# A minibinder against carbon monoxide dehydrogenase subunit G

The target was carbon monoxide dehydrogenase subunit G from Bacillota.

Target sequence: MQVAGSQKIAAPVETVWACLNDQEVLARCTPGCKQLTRVDEDQYEAELELGIAAIRGRYKGRIAIEDKEPPNRYRLNIEGEGGPGFVRASLVLDLEPQGDGTLLKYQGEAQVGGPVASIGQRVLGGVAKMIMGQFFGGLAREIEQRKAG

Starting binder sequence: GTFIFGDIRVDLEVEKLPGNLAKPHGKIYKNGVLLFSNIAKMDKNRESFKNFADVLVAYLEIIATPEQVAYLRRKIREKLDAALN

Co-folded model of the target and the binder:
């Protein structure tokens, strides 16, 4: 399934870039994140607990950052698995200056399998959009609060 | 709130949180059996609440008639809009 969207962030590109590479920021912005552990420079393992309907449950995940073009672009490769099923996603993030702030664009693909896939692609697409909005909206709040402090 | 049309029930509550955040929780039952539930912490704004509503409606479209969906969509939107204030 395809995923895409954008988020305005009231901070310069360099600030947004730094936060996107900050383990603690990523952990706080990731929905359901219980633990995020760096296992290499651009690689993380995660433990998540999601409360969303048919995908509810505990998940173990891996996040790899690849194809970095500082401070404007990188690729997130995400894998997750748990009792309800598994997910694999690859998202390209682009940061564009927009006035005094940044427009973050994301696009890519996600695959969902196992029992959770039975809720259907339309519901899964809605859930994915909601999760992406939570993550990037949370990132914007996190960055804007840090800028003010 | 609880919204019922025929064999479909939607329970929807919104917990308001500090920092202009909210935590909506929706449940969908058919013939008294819980089939779908969604809960998420989010910004308390129209766009976030629309995205939350769209997930519930997408599921309703699988299990309910168009007439049921139309009614329940309206009730869900009204409840979330009321929580924006």
């Amino acid at each position: 399934m395809q995923v895409a969207g954008s988020q305005k962030i009231a901070a310069p590109v360099e600030t947004v870039w730094a936060c996107l590479n900050d383990q603690e920021v990523l952990a706080r912005c990731t929905p359901g994140c219980k633990q995020l552990t760096r296992v290499d420079e651009d690689q993380y393992e995660a433990e998540l607990e999601l409360g969303i309907a048919a995908i509810r449950g505990r998940y173990k995940g891996r996040i790899a950052i690849e194809d970095k073009e500082p401070p404007n672009r990188y690729r997130l490769n995400i894998e997750g698995e748990g009792g309800p099923g598994f997910v694999r996603a690859s998202l390209v993030l682009d940061l564009e200056p927009q006035g005094d702030g940044t427009l973050l664009k994301y696009q890519g693909e996600a695959q969902v399998g196992g029992p959770v896939a039975s809720i259907g692609q339309r519901v899964l697409g809605g859930v994915a959009k909601m999760i992406m909005g939570q993550f990037f909206g949370g990132l914007a709040r996190e960055i804007e609060q840090r800028k003010a402090g | 709130g609880t919204f019922i049309f025929g064999d479909i029930r939607v329970d929807l509550e919104v917990e308001k949180l500090p920092g202009n955040l909210a935590k909506p929780h929706g449940k969908i039952y058919k013939n008294g059996v819980l089939l779908f539930s969604n809960i998420a912490k989010m910004d308390k704004n129209r766009e976030s609440f629309k995205n939350f509503a769209d997930v519930l409606v997408a599921y309703l479209e699988i299990i309910a008639t168009p007439e049921q969906v139309a009614y329940l969509r309206r009730k869900i939107r009204e409840k979330l809009d009321a929580a924006l204030n």

All structures and effects on binding described here were predicted by computation, not measured.

## The binder's first helix and the loop before it

The first design, K41→L/D43→G/N51→Q, ranked lower than the starting binder, which remained the reference. In the binder's loop, K41 had grazed the target's Q134 and D43 had formed a salt bridge with its R141, while N51 in the helix lay against its K129. The variant could not be placed reliably on the target. Glycine cannot form a salt bridge, a plausible cost, though the mutations were not tested separately.

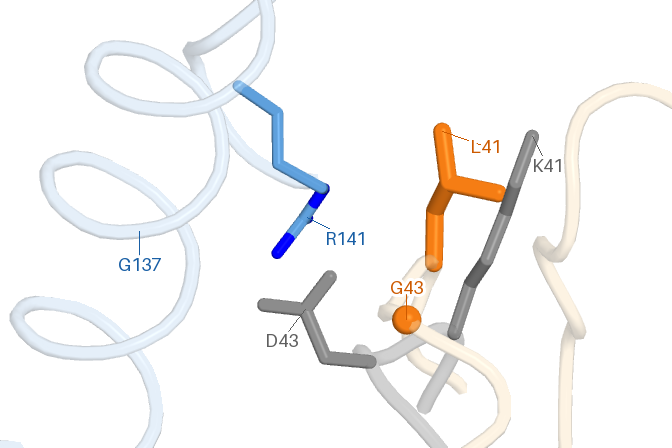
D43→G and K41→L near the target's G137 and R141, with old side chains in gray, new ones in orange and target residues in blue. Throughout, dashed lines are the polar contacts of just the one model drawn; the discussion ignores those that don't recur across predictions.

V55→T/E61→Q also ranked worse, and its position on the target was uncertain. Both helix mutations roughly preserved shape but changed chemistry. Threonine introduced a hydroxyl where V55 had rested on the target's G126 and V127, and glutamine removed the charge that paired E61 with the target's R122.

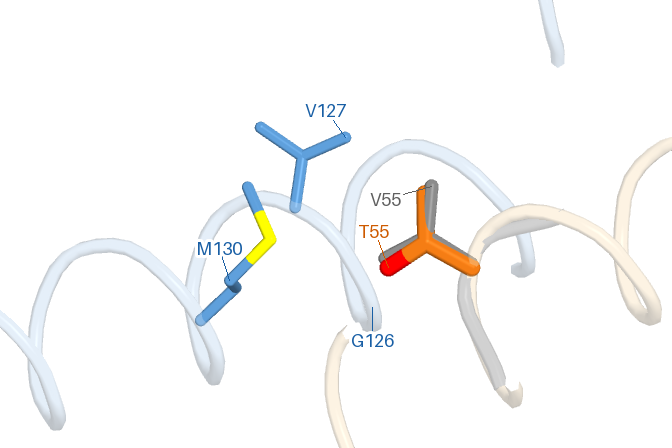
V55→T laid onto the earlier design's pose, with the target's G126, V127 and M130.

With L21→Q/Y59→M, the modelled interaction got weaker. The binder's L21, in the third strand, had leaned on the target's R141, and Y59, in the helix, on its V123. No dependable complex emerged, so the cost of losing the leucine could not be separated from that of losing the aromatic ring.

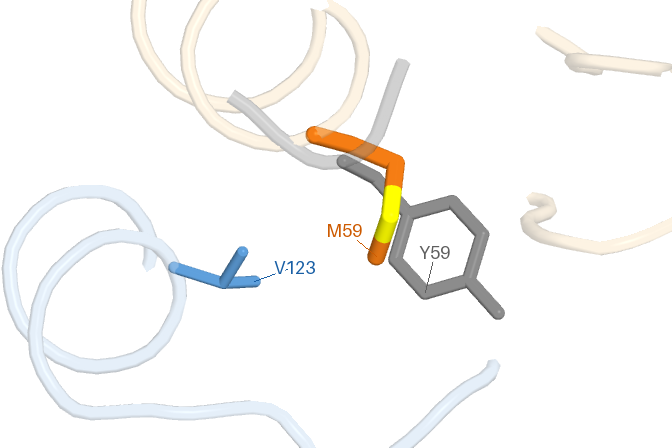
Y59→M beside the target's V123.

## The fourth strand and its surroundings

N38→L/K41→P was predicted to boost binding and became the reference. In the binder's fourth strand, N38 had only brushed the target's I52, A53 and M130, whereas leucine settled against M130, a nonpolar partner suited to it. In the following loop, P41 made a backbone hydrogen bond to the target's Q134, which lysine had hardly reached. Either change could have helped.

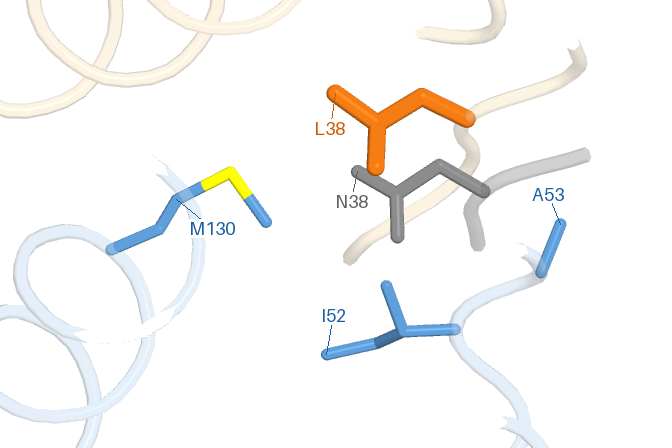
N38→L with the target's I52, A53 and M130.

A40→V/S48→A ranked higher again and was carried forward. Valine kept the strand's contact with the target's M130 using a larger side chain, and A48 in the helix lightly touched the target's Q134. Elsewhere, binder I39 gained a backbone hydrogen bond with target G51, S37 bonded to the backbone of target A54, and F36 reached target I119. The P41 hydrogen bond and N51's contact with target K129 were lost. Valine favors strands and alanine helices, so the pair may have seated the binder better.

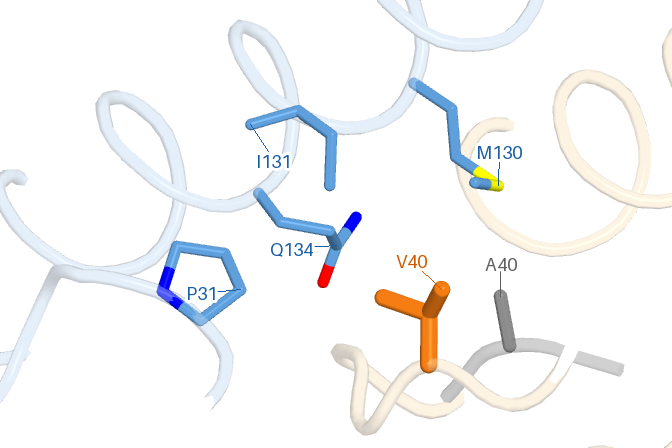
A40→V among the target's P31, M130, I131 and Q134.

L21→I/L34→V left the ranking essentially unchanged, and the reference was kept. Position 21 now had no consistent target contact with either side chain, and shortening L34 removed only a glancing contact with the target's A54. The hydrogen bond from binder S37 moved from the backbone of target A54 to that of A53. These peripheral positions appeared to tolerate conservative swaps.

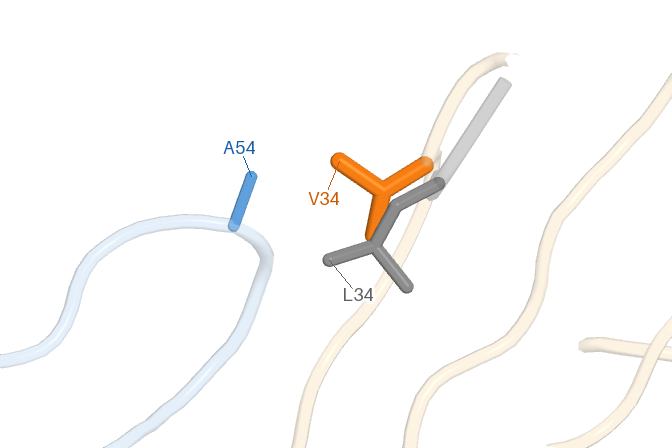
L34→V near the target's A54.

L35→F/E61→V ranked far lower, with no trustworthy placement of the binder. L35, in the fourth strand, had merely skimmed the target's A54, but E61 had held the salt bridge to its R122. As in the earlier design with glutamine at 61, losing that charge accompanied a setback, although the bulkier F35 may have contributed.

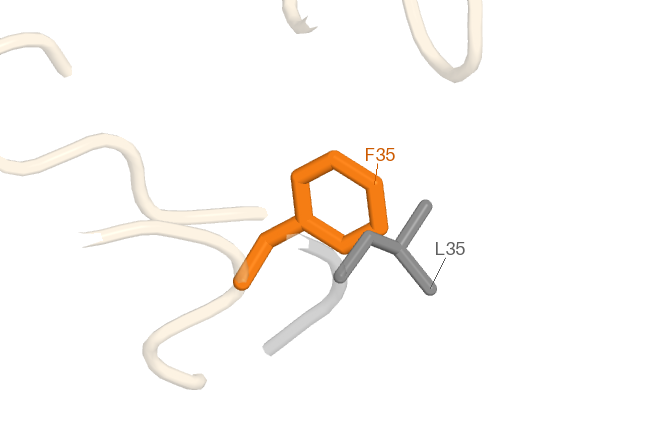
L35→F, with no target residue close enough to be drawn.

## The helix face and the target's M130

The modelled interaction got stronger with L35→D/N51→D/I62→Q, which became the reference. In the binder's helix, D51 kept asparagine's contact with the target's M130 and added a salt bridge to its K129. Q62 donated a hydrogen bond to the backbone of the target's I119, where isoleucine had only grazed I119 and V123. D35 made no lasting contact, so the two new polar interactions were the likelier explanation.

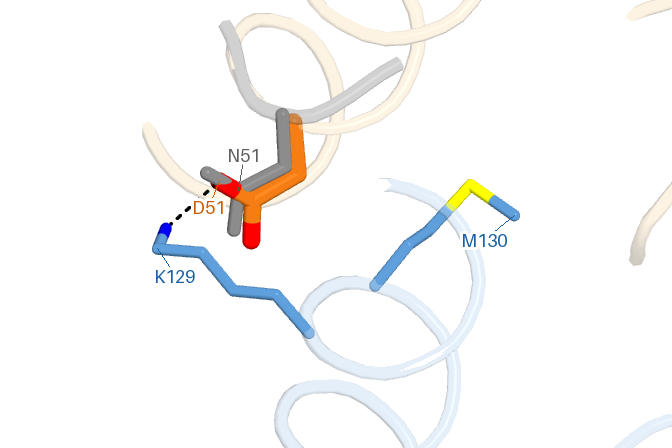
N51→D with the target's K129 and M130.

L38→D/A48→G/Y59→M was predicted to diminish binding sharply, and the binder shifted on the target. Aspartate gave up leucine's contact with target M130 and scarcely reached target G51. G48 lost its light touch on target Q134, while M59 lay against target A53 and V123. Binder F36 left those two residues for I52, and D35 replaced S37 as the backbone partner of A53, also pairing with target R56. A charge at a nonpolar site may have helped dislodge the strand.

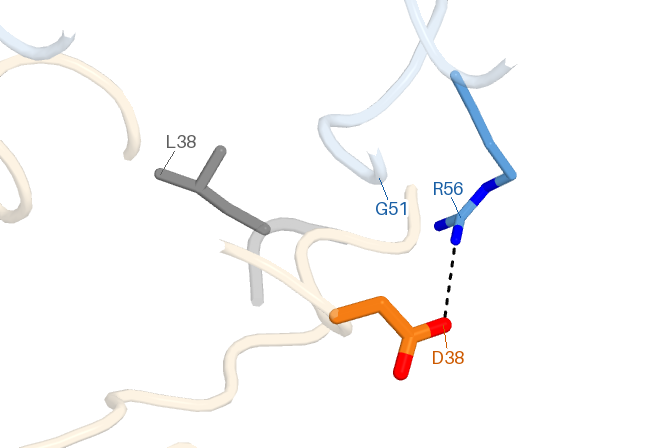
L38→D with the target's G51 and R56, the old binder laid onto the new pose.

L21→N/F52→L ranked worse. The binder's L21 had been only faintly in contact with the target's R141, and asparagine had no regular partner. In the helix, L52 still met the target's M130. An aromatic ring may cover methionine better, but the contacts did not clearly explain the decline.

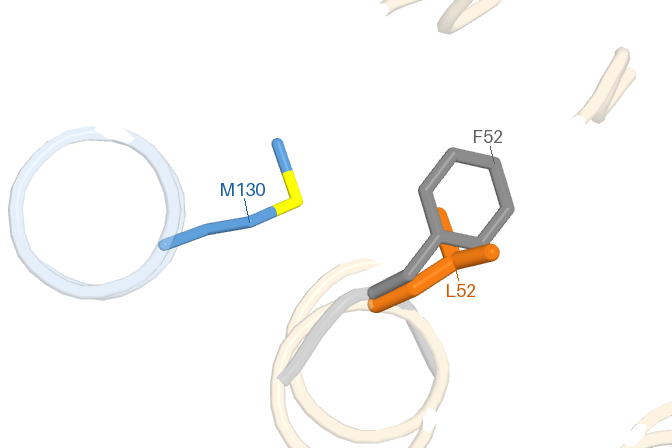
F52→L against the target's M130.

## Where strand and helix meet the target

K23→V/S37→E/Q62→R ranked much worse and yielded no reliable complex. Valine removed a lysine in the binder's third strand that sat near the like-charged target R56, which alone might have been expected to help. However, glutamate replaced a small serine bonded to the backbone at target A53 and A54, and arginine replaced the glutamine bonded to target I119. Long, charged side chains may have fitted either site poorly.

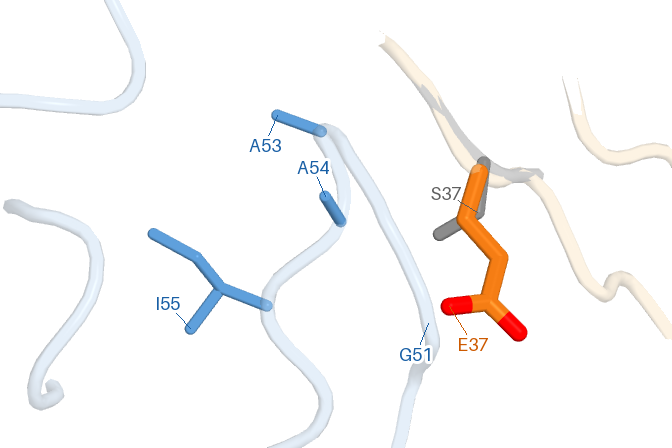
S37→E laid onto the earlier design's pose, with the target's G51, A53, A54 and I55.

F36→L/A48→Y/F52→Y was predicted to diminish binding greatly. The binder's F36 had spanned the target's A53, I119 and V123, but leucine reached only A53. Y48 lay against target G133 and Q134 and bonded to the G133 backbone, Y52 stayed on target M130, and Y59 picked up target I119. Meanwhile, the binder's loop lost M42's contact with M130 and D43's backbone hydrogen bond to Q134. The additions apparently did not repay these losses.

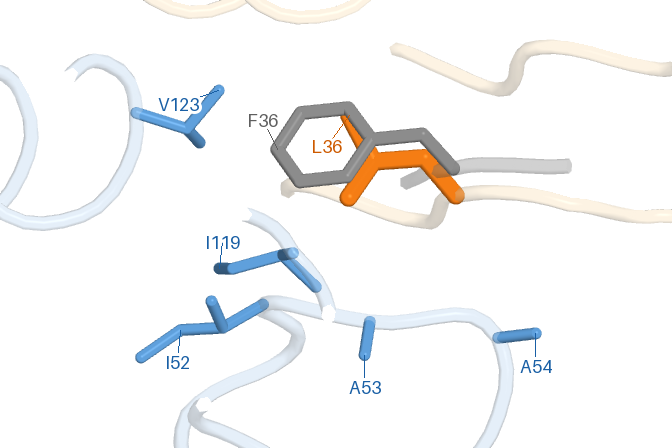
F36→L among the target's I52, A53, A54, I119 and V123.

For V40→Q/V55→F, the modelled interaction got far weaker, and the binder's placement became doubtful. Glutamine put a polar group where V40 had met the target's M130. Phenylalanine brought a large ring to where V55 had fitted against the target's G126 and V127, possibly crowding the two helices apart.

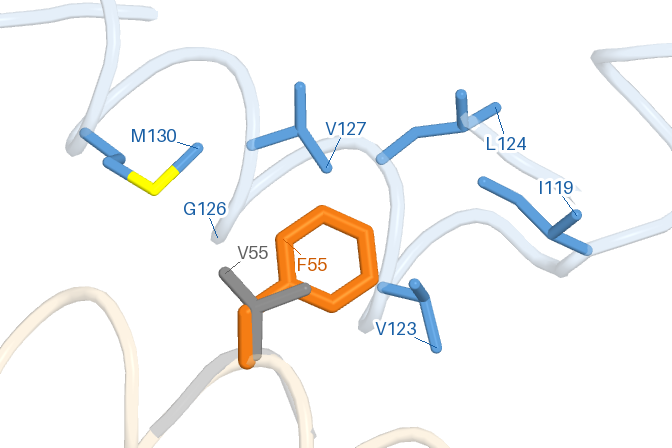
V55→F laid onto the earlier design's pose, with target residues including V123, G126, V127 and M130.

## The charged rim and the target's A53 loop

D43→E/A48→E/D51→G ranked lower. The longer E43 still touched the target's R141 but lost both that salt bridge and the backbone hydrogen bond to target Q134. E48 took over the bridge and rested on Q134. Glycine at binder position 51 abandoned the salt bridge to target K129 and nearly all contact with target M130, which binder M42 also left. Relocating one charge pair seemingly did not offset the rest.

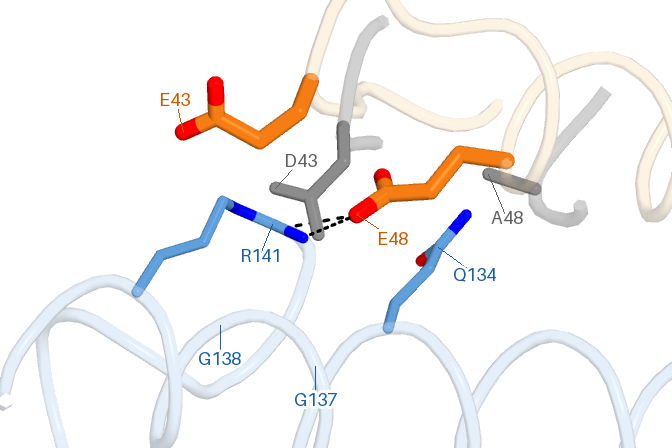
D43→E and A48→E with the target's Q134, G137, G138 and R141.

K23→L/S37→P ranked far higher and became the reference. Leucine made no persistent target contact but removed the positive charge near the target's R56. Proline gave up serine's hydrogen bond to target A54, kept the backbone bond with target A53, and nestled against both alanines. Binder V55 gained contact with target M130 as L38 lost it. Reduced repulsion and a rigid, nonpolar fit were both plausible contributors.

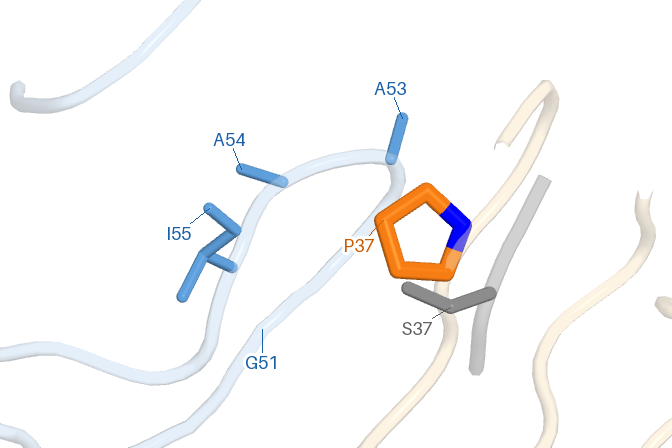
S37→P beside the target's G51, A53, A54 and I55.

F36→M/P37→D/V40→F ranked far worse. Methionine, like leucine before it, retained target A53 but lost I119 and V123. D37 kept the backbone bond to A53 and formed a salt bridge with target R56, at the expense of proline's fit against the alanines. F40 spread across target P31, M130, I131 and Q134, while binder K50 came close to the like-charged target K129. The new contacts did not make for a better prediction.

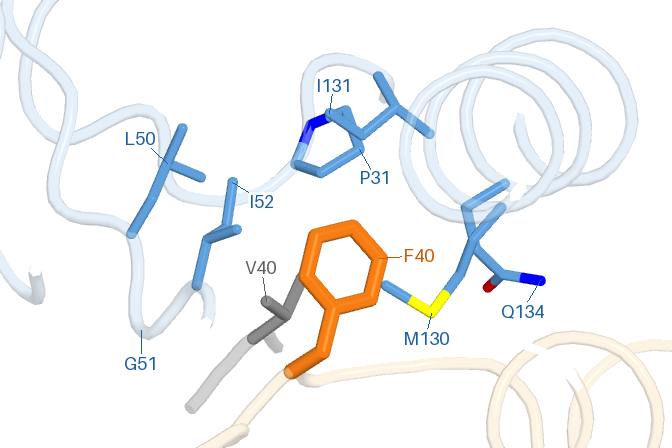
V40→F among target residues including P31, I52, M130, I131 and Q134.

## The assembled interface

The best design carried K23→L/L35→D/S37→P/N38→L/A40→V/K41→P/S48→A/N51→D/I62→Q. It ranked far above the starting binder, with a confidently predicted interface.

Final binder sequence: GTFIFGDIRVDLEVEKLPGNLALPHGKIYKNGVLDFPLIVPMDKNREAFKDFADVLVAYLEQIATPEQVAYLRRKIREKLDAALN

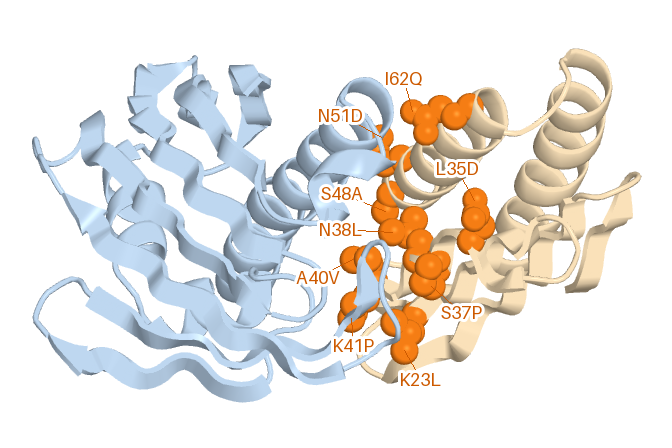
The final complex, with the target in pale blue, the binder in pale orange and side chains that differ from the start as orange spheres.

## What this target asks of a binder

The predictions favored a strand that paired with the target's backbone, through binder P37 to target A53 and binder I39 to target G51. Its preferred side chains were nonpolar: phenylalanine at 36 spanning target A53, I119 and V123, proline at 37, leucine at 38 against target I52, and valine at 40. Binder V40, M42, D51, F52 and V55 gathered around target M130. Compact V55 also met target G126 and V127, while A58 and Y59 covered target V123.

Around this core, the predictions favored acidic binder residues facing basic target ones: D43 with R141, D51 with K129 and E61 with R122. They also favored glutamine at 62, bonded to the target's I119 backbone, and no positive charge at 23, near target R56.

Lower-ranking designs removed those acids, replaced the aromatic rings at 36, 52 or 59, put acids at 37 or 38, or placed bulkier or polar residues at 40, 48 or 55. Because every design combined mutations, these are patterns to avoid rather than proven effects of single residues.